The target is translation initiation factor eIF-2B subunit gamma-like, from Amniota.

Target sequence: MKEGLCFRVSTLGLYIEANKQVSKLLPDLCPEEPLVHSSAQIVSKHLVGVDCLIGPDTQVGEKSSIKHSVIGSSCVVKDRVTLTNCLLMNSVTVEEGSNIQGSVICNNAVIENGADIKDCLVGNGQRIEAKAKRVNEVIVGNDQLMEI

Starting antibody Fv: VH: QVQLQQSDAELVKPGASVKISCKASGYDFTDYSIHWVKQKPEQGLEWIGYIWPDDDDTKYNEKFKGKATLTADKSSSTAYMQLNSLTSEDSAVYFCKMGPYYYWGQGTTLTVSS VL: DIVMTQSQKFMSTSLGNRVSVTCKASQNIRRGLAWFQQKPGQSPKTLIYSATRRHSGVPDRFTGSGSGTDFTLTINNVQSEDLAEYFCQQDYGKPHTFGGGTKLEIK

In silico complex, binder last:
Amino acid sequence: MKEGLCFRVSTLGLYIEANKQVSKLLPDLCPEEPLVHSSAQIVSKHLVGVDCLIGPDTQVGEKSSIKHSVIGSSCVVKDRVTLTNCLLMNSVTVEEGSNIQGSVICNNAVIENGADIKDCLVGNGQRIEAKAKRVNEVIVGNDQLMEI
Amino acid sequence: QVQLQQSDAELVKPGASVKISCKASGYDFTDYSIHWVKQKPEQGLEWIGYIWPDDDDTKYNEKFKGKATLTADKSSSTAYMQLNSLTSEDSAVYFCKMGPYYYWGQGTTLTVSS
Amino acid sequence: DIVMTQSQKFMSTSLGNRVSVTCKASQNIRRGLAWFQQKPGQSPKTLIYSATRRHSGVPDRFTGSGSGTDFTLTINNVQSEDLAEYFCQQDYGKPHTFGGGTKLEIK
Repeated sequence: MKEGLCFRVSTLGLYIEANKQVSKLLPDLCPEEPLVHSSAQIVSKHLVGVDCLIGPDTQVGEKSSIKHSVIGSSCVVKDRVTLTNCLLMNSVTVEEGSNIQGSVICNNAVIENGADIKDCLVGNGQRIEAKAKRVNEVIVGNDQLMEI
Repeated sequence: QVQLQQSDAELVKPGASVKISCKASGYDFTDYSIHWVKQKPEQGLEWIGYIWPDDDDTKYNEKFKGKATLTADKSSSTAYMQLNSLTSEDSAVYFCKMGPYYYWGQGTTLTVSS
Repeated sequence: DIVMTQSQKFMSTSLGNRVSVTCKASQNIRRGLAWFQQKPGQSPKTLIYSATRRHSGVPDRFTGSGSGTDFTLTINNVQSEDLAEYFCQQDYGKPHTFGGGTKLEIK
């Protein structure tokens, strides 16, 4: 009961908010428009796929691979990060060596060193500890979980 | 419990070479870069460069090209910095650091004197 | 090279006060700034990374703020153990560069 209901409600709310943020980033998108905002800095541009959107003031460090992903504004993606099929909203920090697949990372979240995240939804402001392995989870604040 | 343990202080003559070690523990050594920093009394800190231990990828501050050589030994989880053709200007405390800012070694004092 | 300037080399304060250490970059470095504490005779210790994020184990009385070119480390409720030198570092561009440091003394 708690897990099933909590996931559906939390996932829908976070999904709706993520769609709102992506919509803010997409107004400039057209068949020929740039995929990377001019104020973003990407050190290893050859590792960023043509099917990615990268918002203003976002930093992407050396040897960081980004494919099939949308990254919002003011994010910090450190060196040797792998992002595949992800939505990063705004002001997200991803520390060195983290691997994120198929996930939505909401505003102000911090993914610490070497975390391995697959098919997760990481709520606003959440911190994922270093070397954590998270699969198919909805991660929100403890005070936002339904109490039993 | 991340720890970077550097080799002991060195007293060497001008023109010699020295190799400073930095042994890492508490994490997977190949997952993070190792950076090196020079600190002279009252002159602040200078970034020397980094090495990625998994593929030996290096970057150097141009000021230290030819002076410093960075290497790493994955089997012992140890990074090394060799300083060549030492002069009194190389006398300083040298730090290794995990990544751009995560954890610092204790420092190795190098004294170059005639 | 990106120049990092800490205009105040020395600051004095009393226990319990609030102090602000400033750092200015010669160009827009976004949020690519860290703060370190170095106590006398010790190696540096990381306080803040990415301009505003506290490193593990750092008391919440240390806060970082700013982006772009102007950055501030604020120490609330200064304690006797805060006697140290404070440095900023940018990791936005290479070579990484450091501010000249600010020494905090407690009267």

All structures and outcomes here are computed predictions about the binding interface, not measurements.

## Candidate 1: valine in CDR-L3

L:Y92V brings a predicted gain in complex formation with the target. (H: and L: mark the binder's heavy and light chains, each numbered sequentially; residues without a prefix are the target's.)

The original tyrosine hydrogen-bonds to Q41 and rests against Q41 and Q59. Valine gives up Q41, lies against Q59 and V76, and hydrogen-bonds to Q59 through its own backbone. Contacts shift elsewhere too: L:R30 settles against S74 and V76, while H:Y102 loses its hydrogen bond to E95. A compact aliphatic side chain may suit the nonpolar V76 and let the loops seat differently. This candidate becomes the template, the best design so far, on which the next is built and against which it is judged.

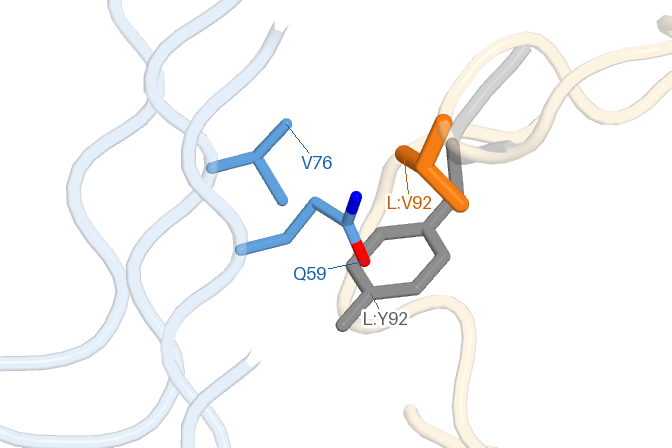
L:Y92V near Q59 and V76, with the old binder laid onto the new pose, the old side chain in gray, the new one in orange and target residues in blue. Throughout, dashed lines are the polar contacts of just the one model drawn; only those that persist from model to model count as bonds in the text.

## Candidate 2: tryptophan in the light framework

For L:Y49W, predicted binding to the target is lower. In the template, the tyrosine hydrogen-bonds to E112 and R127. Tryptophan lies against V110, E112 and R127 without forming those bonds, and the contacts of L:R53 with V110 and L:V92 with V76 disappear. Polar pairing seems to matter more here than a larger ring. The template keeps its tyrosine.

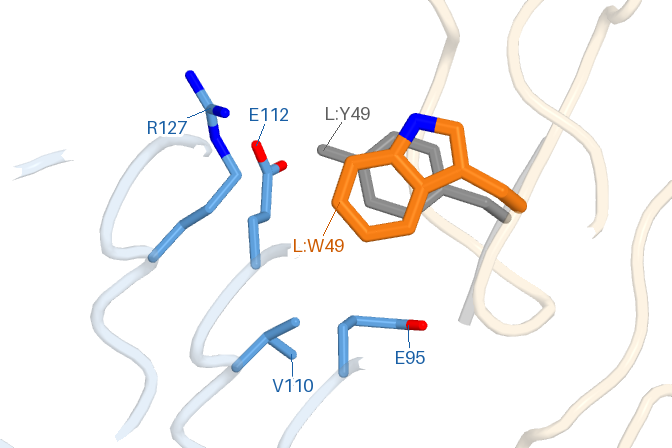
L:Y49W with target residues E95, V110, E112 and R127.

## Candidate 3: tyrosine in CDR-L1

For the binder carrying L:R31Y, modelled association is strongly disfavored relative to the template. The arginine leans on N108 and hydrogen-bonds to it, whereas tyrosine finds no steady partner. L:R53 also loses its bond to the G125 backbone and ends up near the like-charged R127. A rigid ring probably cannot stand in for a long, flexible hydrogen-bond donor at this spot, and the replacement is dropped.

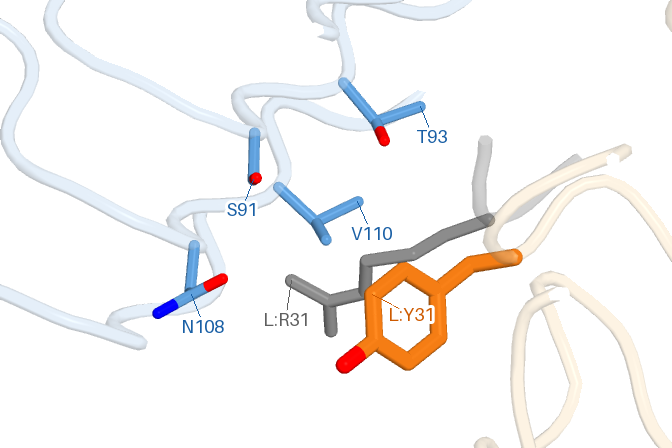
L:R31Y with target residues S91, T93, N108 and V110.

## Candidate 4: position 32 of both chains

H:Y32F + L:G32Q makes essentially no difference to predicted complex formation. In CDR-H1, phenylalanine keeps the tyrosine's contact with N113 and adds A130. In CDR-L1, where glycine has no steady contact, glutamine meets V76 and hydrogen-bonds to K78 and T93. These additions look useful, so the contacts do not explain the flat result. The template is unchanged.

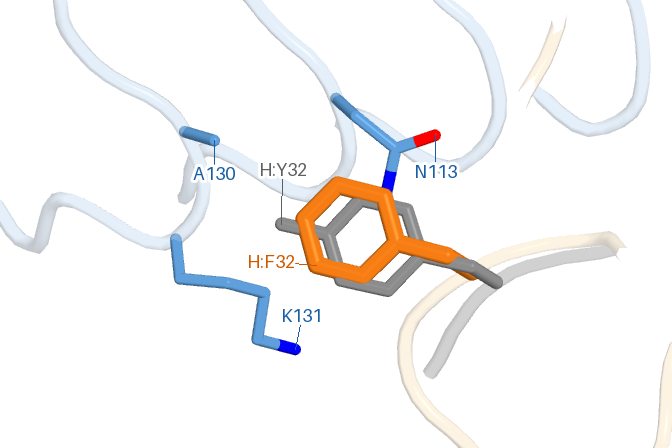
H:Y32F with target residues N113, A130 and K131.

## Candidate 5: CDR-H2, CDR-H3 and CDR-L1

For H:W52S + H:P100R + H:Y102D + L:R31N, predicted binding is much lower. In the template, H:W52 lies against R80 and E96, H:P100 against E96 and H:Y102 against N113, while L:R31 bonds to N108. The new binder cannot be placed reliably on the target, so its contacts are unknown. Stripping away aromatic surface is a plausible cost, but no single replacement can be blamed. None is kept.

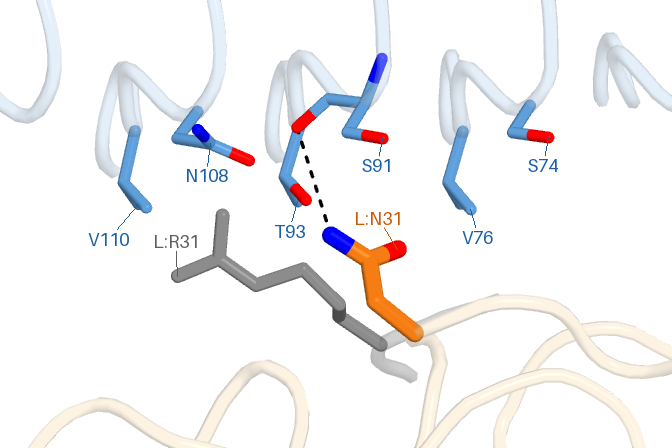
L:R31N with target residues S74, V76, S91, T93, N108 and V110.

## Candidate 6: serine in CDR-L3

With L:K94S, computed association is strongly disfavored relative to the template. The lysine forms a salt bridge with D79, which a short, neutral serine cannot reproduce, and the prediction no longer settles on a trustworthy binding arrangement. Since this is the only replacement, the charge pair is likely to be an anchor of the interface. The lysine stays.

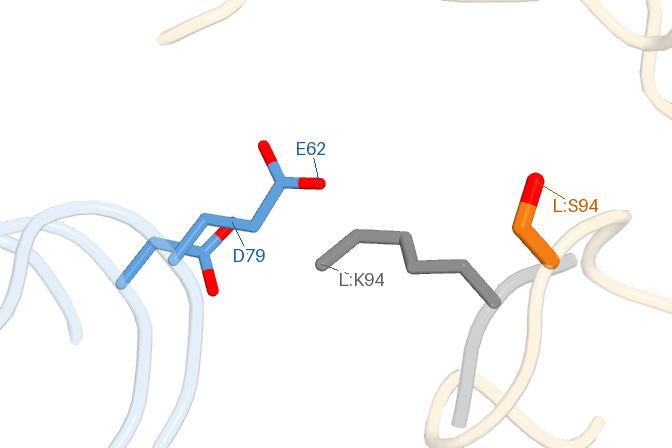
L:K94S with target residues E62 and D79.

## Candidate 7: lysine in CDR-L3

The predicted consequence of L:G93K for complex formation is a gain. Neither glycine nor lysine makes a steady contact with the target here, and elsewhere H:K59 merely stops resting against E62, so the contacts offer no explanation. Replacing glycine might restrain the loop, or a positive charge might suit the site's acidic residues, but both ideas are conjecture. L:K93 enters the template.

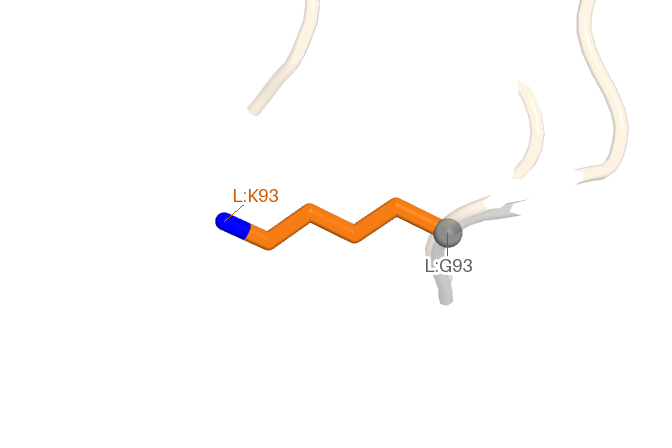
L:G93K, with no target residue close enough to be drawn.

## Candidate 8: alanine in CDR-H1

For H:S33A, binding is predicted to be lower. Serine hydrogen-bonds to E96, while alanine only grazes it. The two side chains differ by just a hydroxyl, which suggests that this polar group is useful next to the target's carboxylate. The template retains serine.

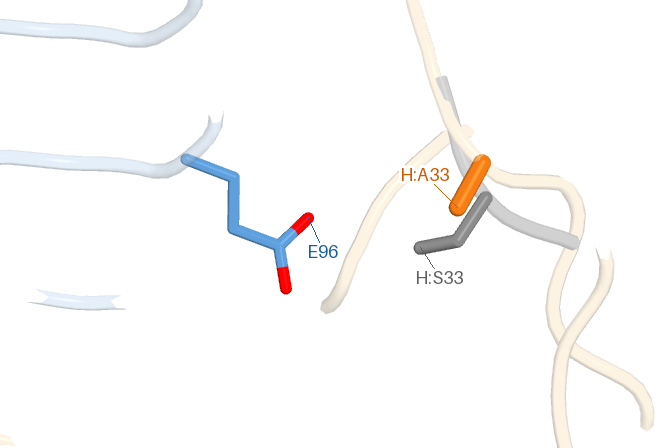
L:S33's heavy-chain counterpart replacement, H:S33A, with target residue E96.

## Candidate 9: leucine and histidine in CDR-L1

For the binder carrying L:I29L + L:R31H, predicted association is disfavored relative to the template. The isoleucine's faint contact with V76 vanishes with leucine. L:R31 only brushes S91 and N108 in this template, and histidine brushes S91 alone. Elsewhere, H:Y101 comes away from E95 and L:R53 loses its bond to the G125 backbone. The cost may therefore be indirect, and it cannot be assigned to either replacement. Both are discarded.

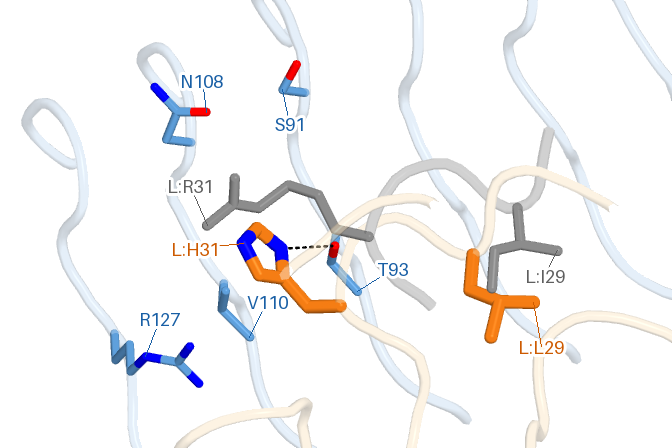
L:I29L + L:R31H with target residues S91, T93, N108, V110 and R127.

## Candidate 10: asparagines in CDR-L2 and CDR-L3

L:R53N + L:D91N causes a large predicted loss in complex formation. In the template, L:R53 hydrogen-bonds to the backbones of N108 and G125 and lies against V110. L:D91 forms a salt bridge with K78, although it also sits near the like-charged E95. With both charges removed, no dependable placement of the binder emerges. Losing the arginine's reach, the salt bridge or both probably outweighs any relief of repulsion. The template stands.

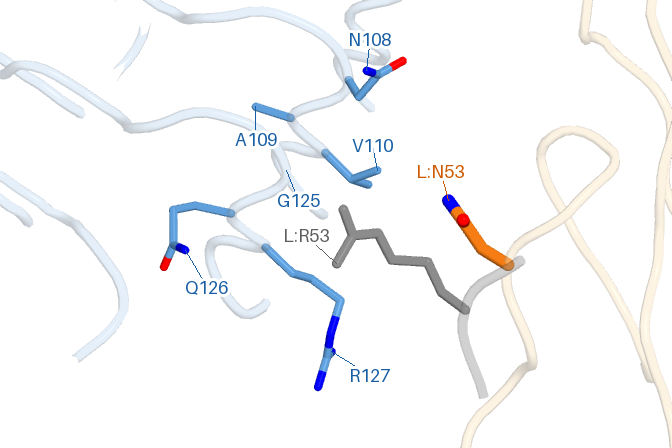
L:R53N with target residues N108, A109, V110, G125, Q126 and R127.

## Candidate 11: CDR-H1, CDR-L1 and CDR-L3

For H:Y32F + H:S33T + L:R30Y + L:V92L, predicted binding is higher. L:Y30 preserves the arginine's bond to the D57 backbone and its contact with S74 and V76, and it also lies against Q59 and hydrogen-bonds to it. L:L92 touches V76, as valine does. H:F32 extends its contact from N113 to A130 and K131.

H:T33 only skims E96, so the serine's hydrogen bond is dispensable in this combination. Elsewhere, L:R31 gains bonds to the S91 and N108 backbones, while L:R53 lets go of N108 and V110. Broader contact by the aromatic rings is a reasonable explanation, but the credit belongs to the group. All four replacements pass into the template.

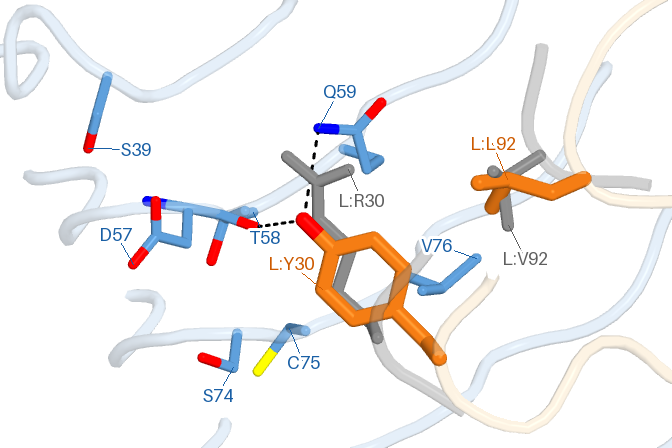
L:R30Y + L:V92L with target residues including D57, Q59, S74 and V76.

## Candidate 12: CDR-L1 and the light framework

With L:G32Q + L:Y49R, modelled association is favored over the template. Glutamine again reaches where glycine cannot, touching V76 and hydrogen-bonding to K78. Arginine exchanges the tyrosine's hydrogen bonds to E112 and R127 for a salt bridge with E112, although both it and L:R53 now sit near the positive R127. L:D91 gains a backbone bond to K78 and is no longer close to E95.

The new polar pairings appear to outweigh the repulsion. L:G32Q also appears in the neutral candidate 4, but with a different partner and template, so neither replacement is isolated. Both are carried forward.

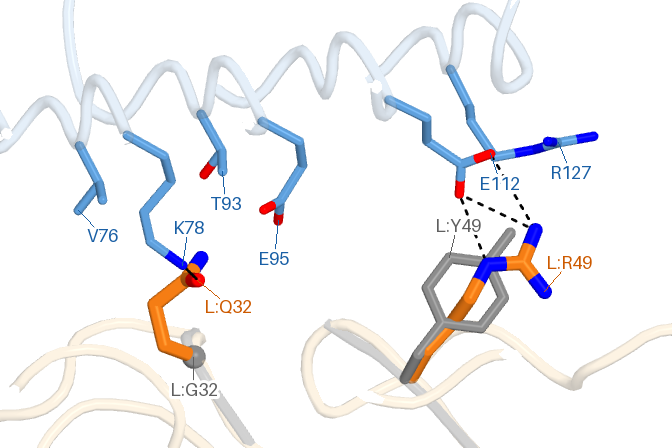
L:G32Q + L:Y49R with target residues V76, K78, T93, E95, E112 and R127.

## Candidate 13: threonine in CDR-L1

L:Y30T means a loss for predicted complex formation. Tyrosine spans Q59, S74 and V76 and hydrogen-bonds to Q59 and the D57 backbone. Threonine retains only V76. It too has a hydroxyl, but it apparently lacks the length that lets tyrosine or arginine reach D57. L:Y30 remains in the template.

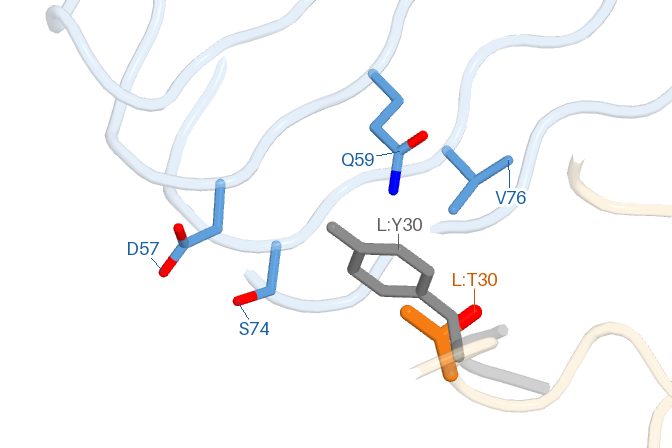
L:Y30T with target residues D57, Q59, S74 and V76.

## Candidate 14: arginine in CDR-H2

For H:K59R, predicted binding is about steady. Either side chain forms a salt bridge with E62. Arginine also lies against that residue, and L:K94 gains a bridge to it, but the arginine comes close to the like-charged K63. These effects may cancel. The template keeps lysine.

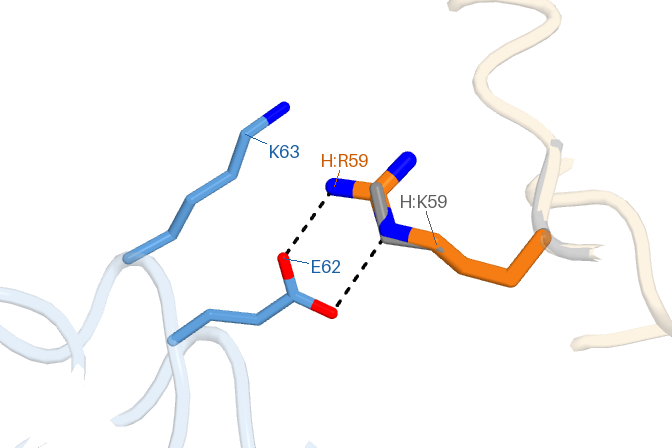
H:K59R with target residues E62 and K63.

## The resulting design

The best design overall is candidate 12, which is predicted to bind far better than the starting Fv and has a confidently modelled interface. Relative to the start, it carries H:Y32F + H:S33T + L:R30Y + L:G32Q + L:Y49R + L:Y92L + L:G93K.

Final sequence: VH: QVQLQQSDAELVKPGASVKISCKASGYDFTDFTIHWVKQKPEQGLEWIGYIWPDDDDTKYNEKFKGKATLTADKSSSTAYMQLNSLTSEDSAVYFCKMGPYYYWGQGTTLTVSS VL: DIVMTQSQKFMSTSLGNRVSVTCKASQNIYRQLAWFQQKPGQSPKTLIRSATRRHSGVPDRFTGSGSGTDFTLTINNVQSEDLAEYFCQQDLKKPHTFGGGTKLEIK

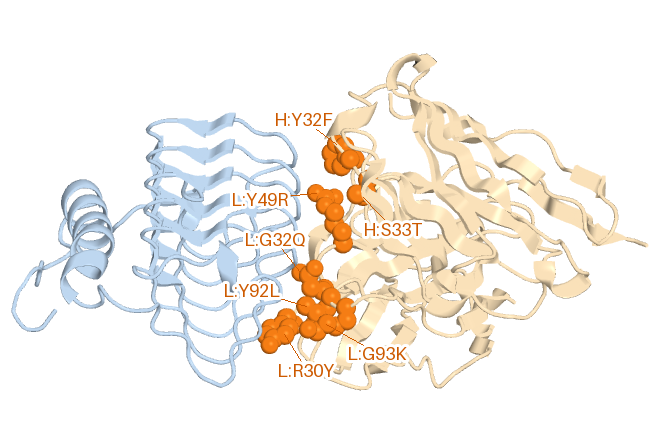
The whole final complex, with the target in pale blue, the binder in pale orange and the side chains that differ from the start as orange spheres.

## What this target asks of a binder

The predictions favor charges matched to the target's loops. The clearest case is lysine at L:94, facing D79. The final model also pairs L:D91 with K78, L:R49 with E112 and H:K59 with E62, where arginine serves about equally well. Aspartates at H:31, H:54, H:55 and H:57 meet the basic K131, R80 and K63, though no candidate tests them.

Around V76, the predictions favor a long hydrogen-bonding side chain such as tyrosine at L:30 and an aliphatic one at L:92, with glutamine at L:32 as part of the best combination. They prefer arginine at L:31, beside S91 and N108, and lysine at L:93, which bonds to Q41 and Q59 in the final model. On the heavy chain, aromatic residues at H:32, H:52 and H:102 cover the surface around R80, E96 and N113, and the favored designs keep a small hydroxyl-bearing residue at H:33.

The single replacements to avoid, as predicted, are tyrosine at L:31, serine at L:94, tryptophan at L:49, threonine at L:30 and alanine at H:33. Neutralizing L:R53 and L:D91 together is strongly disfavored, as is replacing H:W52, H:P100, H:Y102 and L:R31 at once with the polar residues of candidate 5.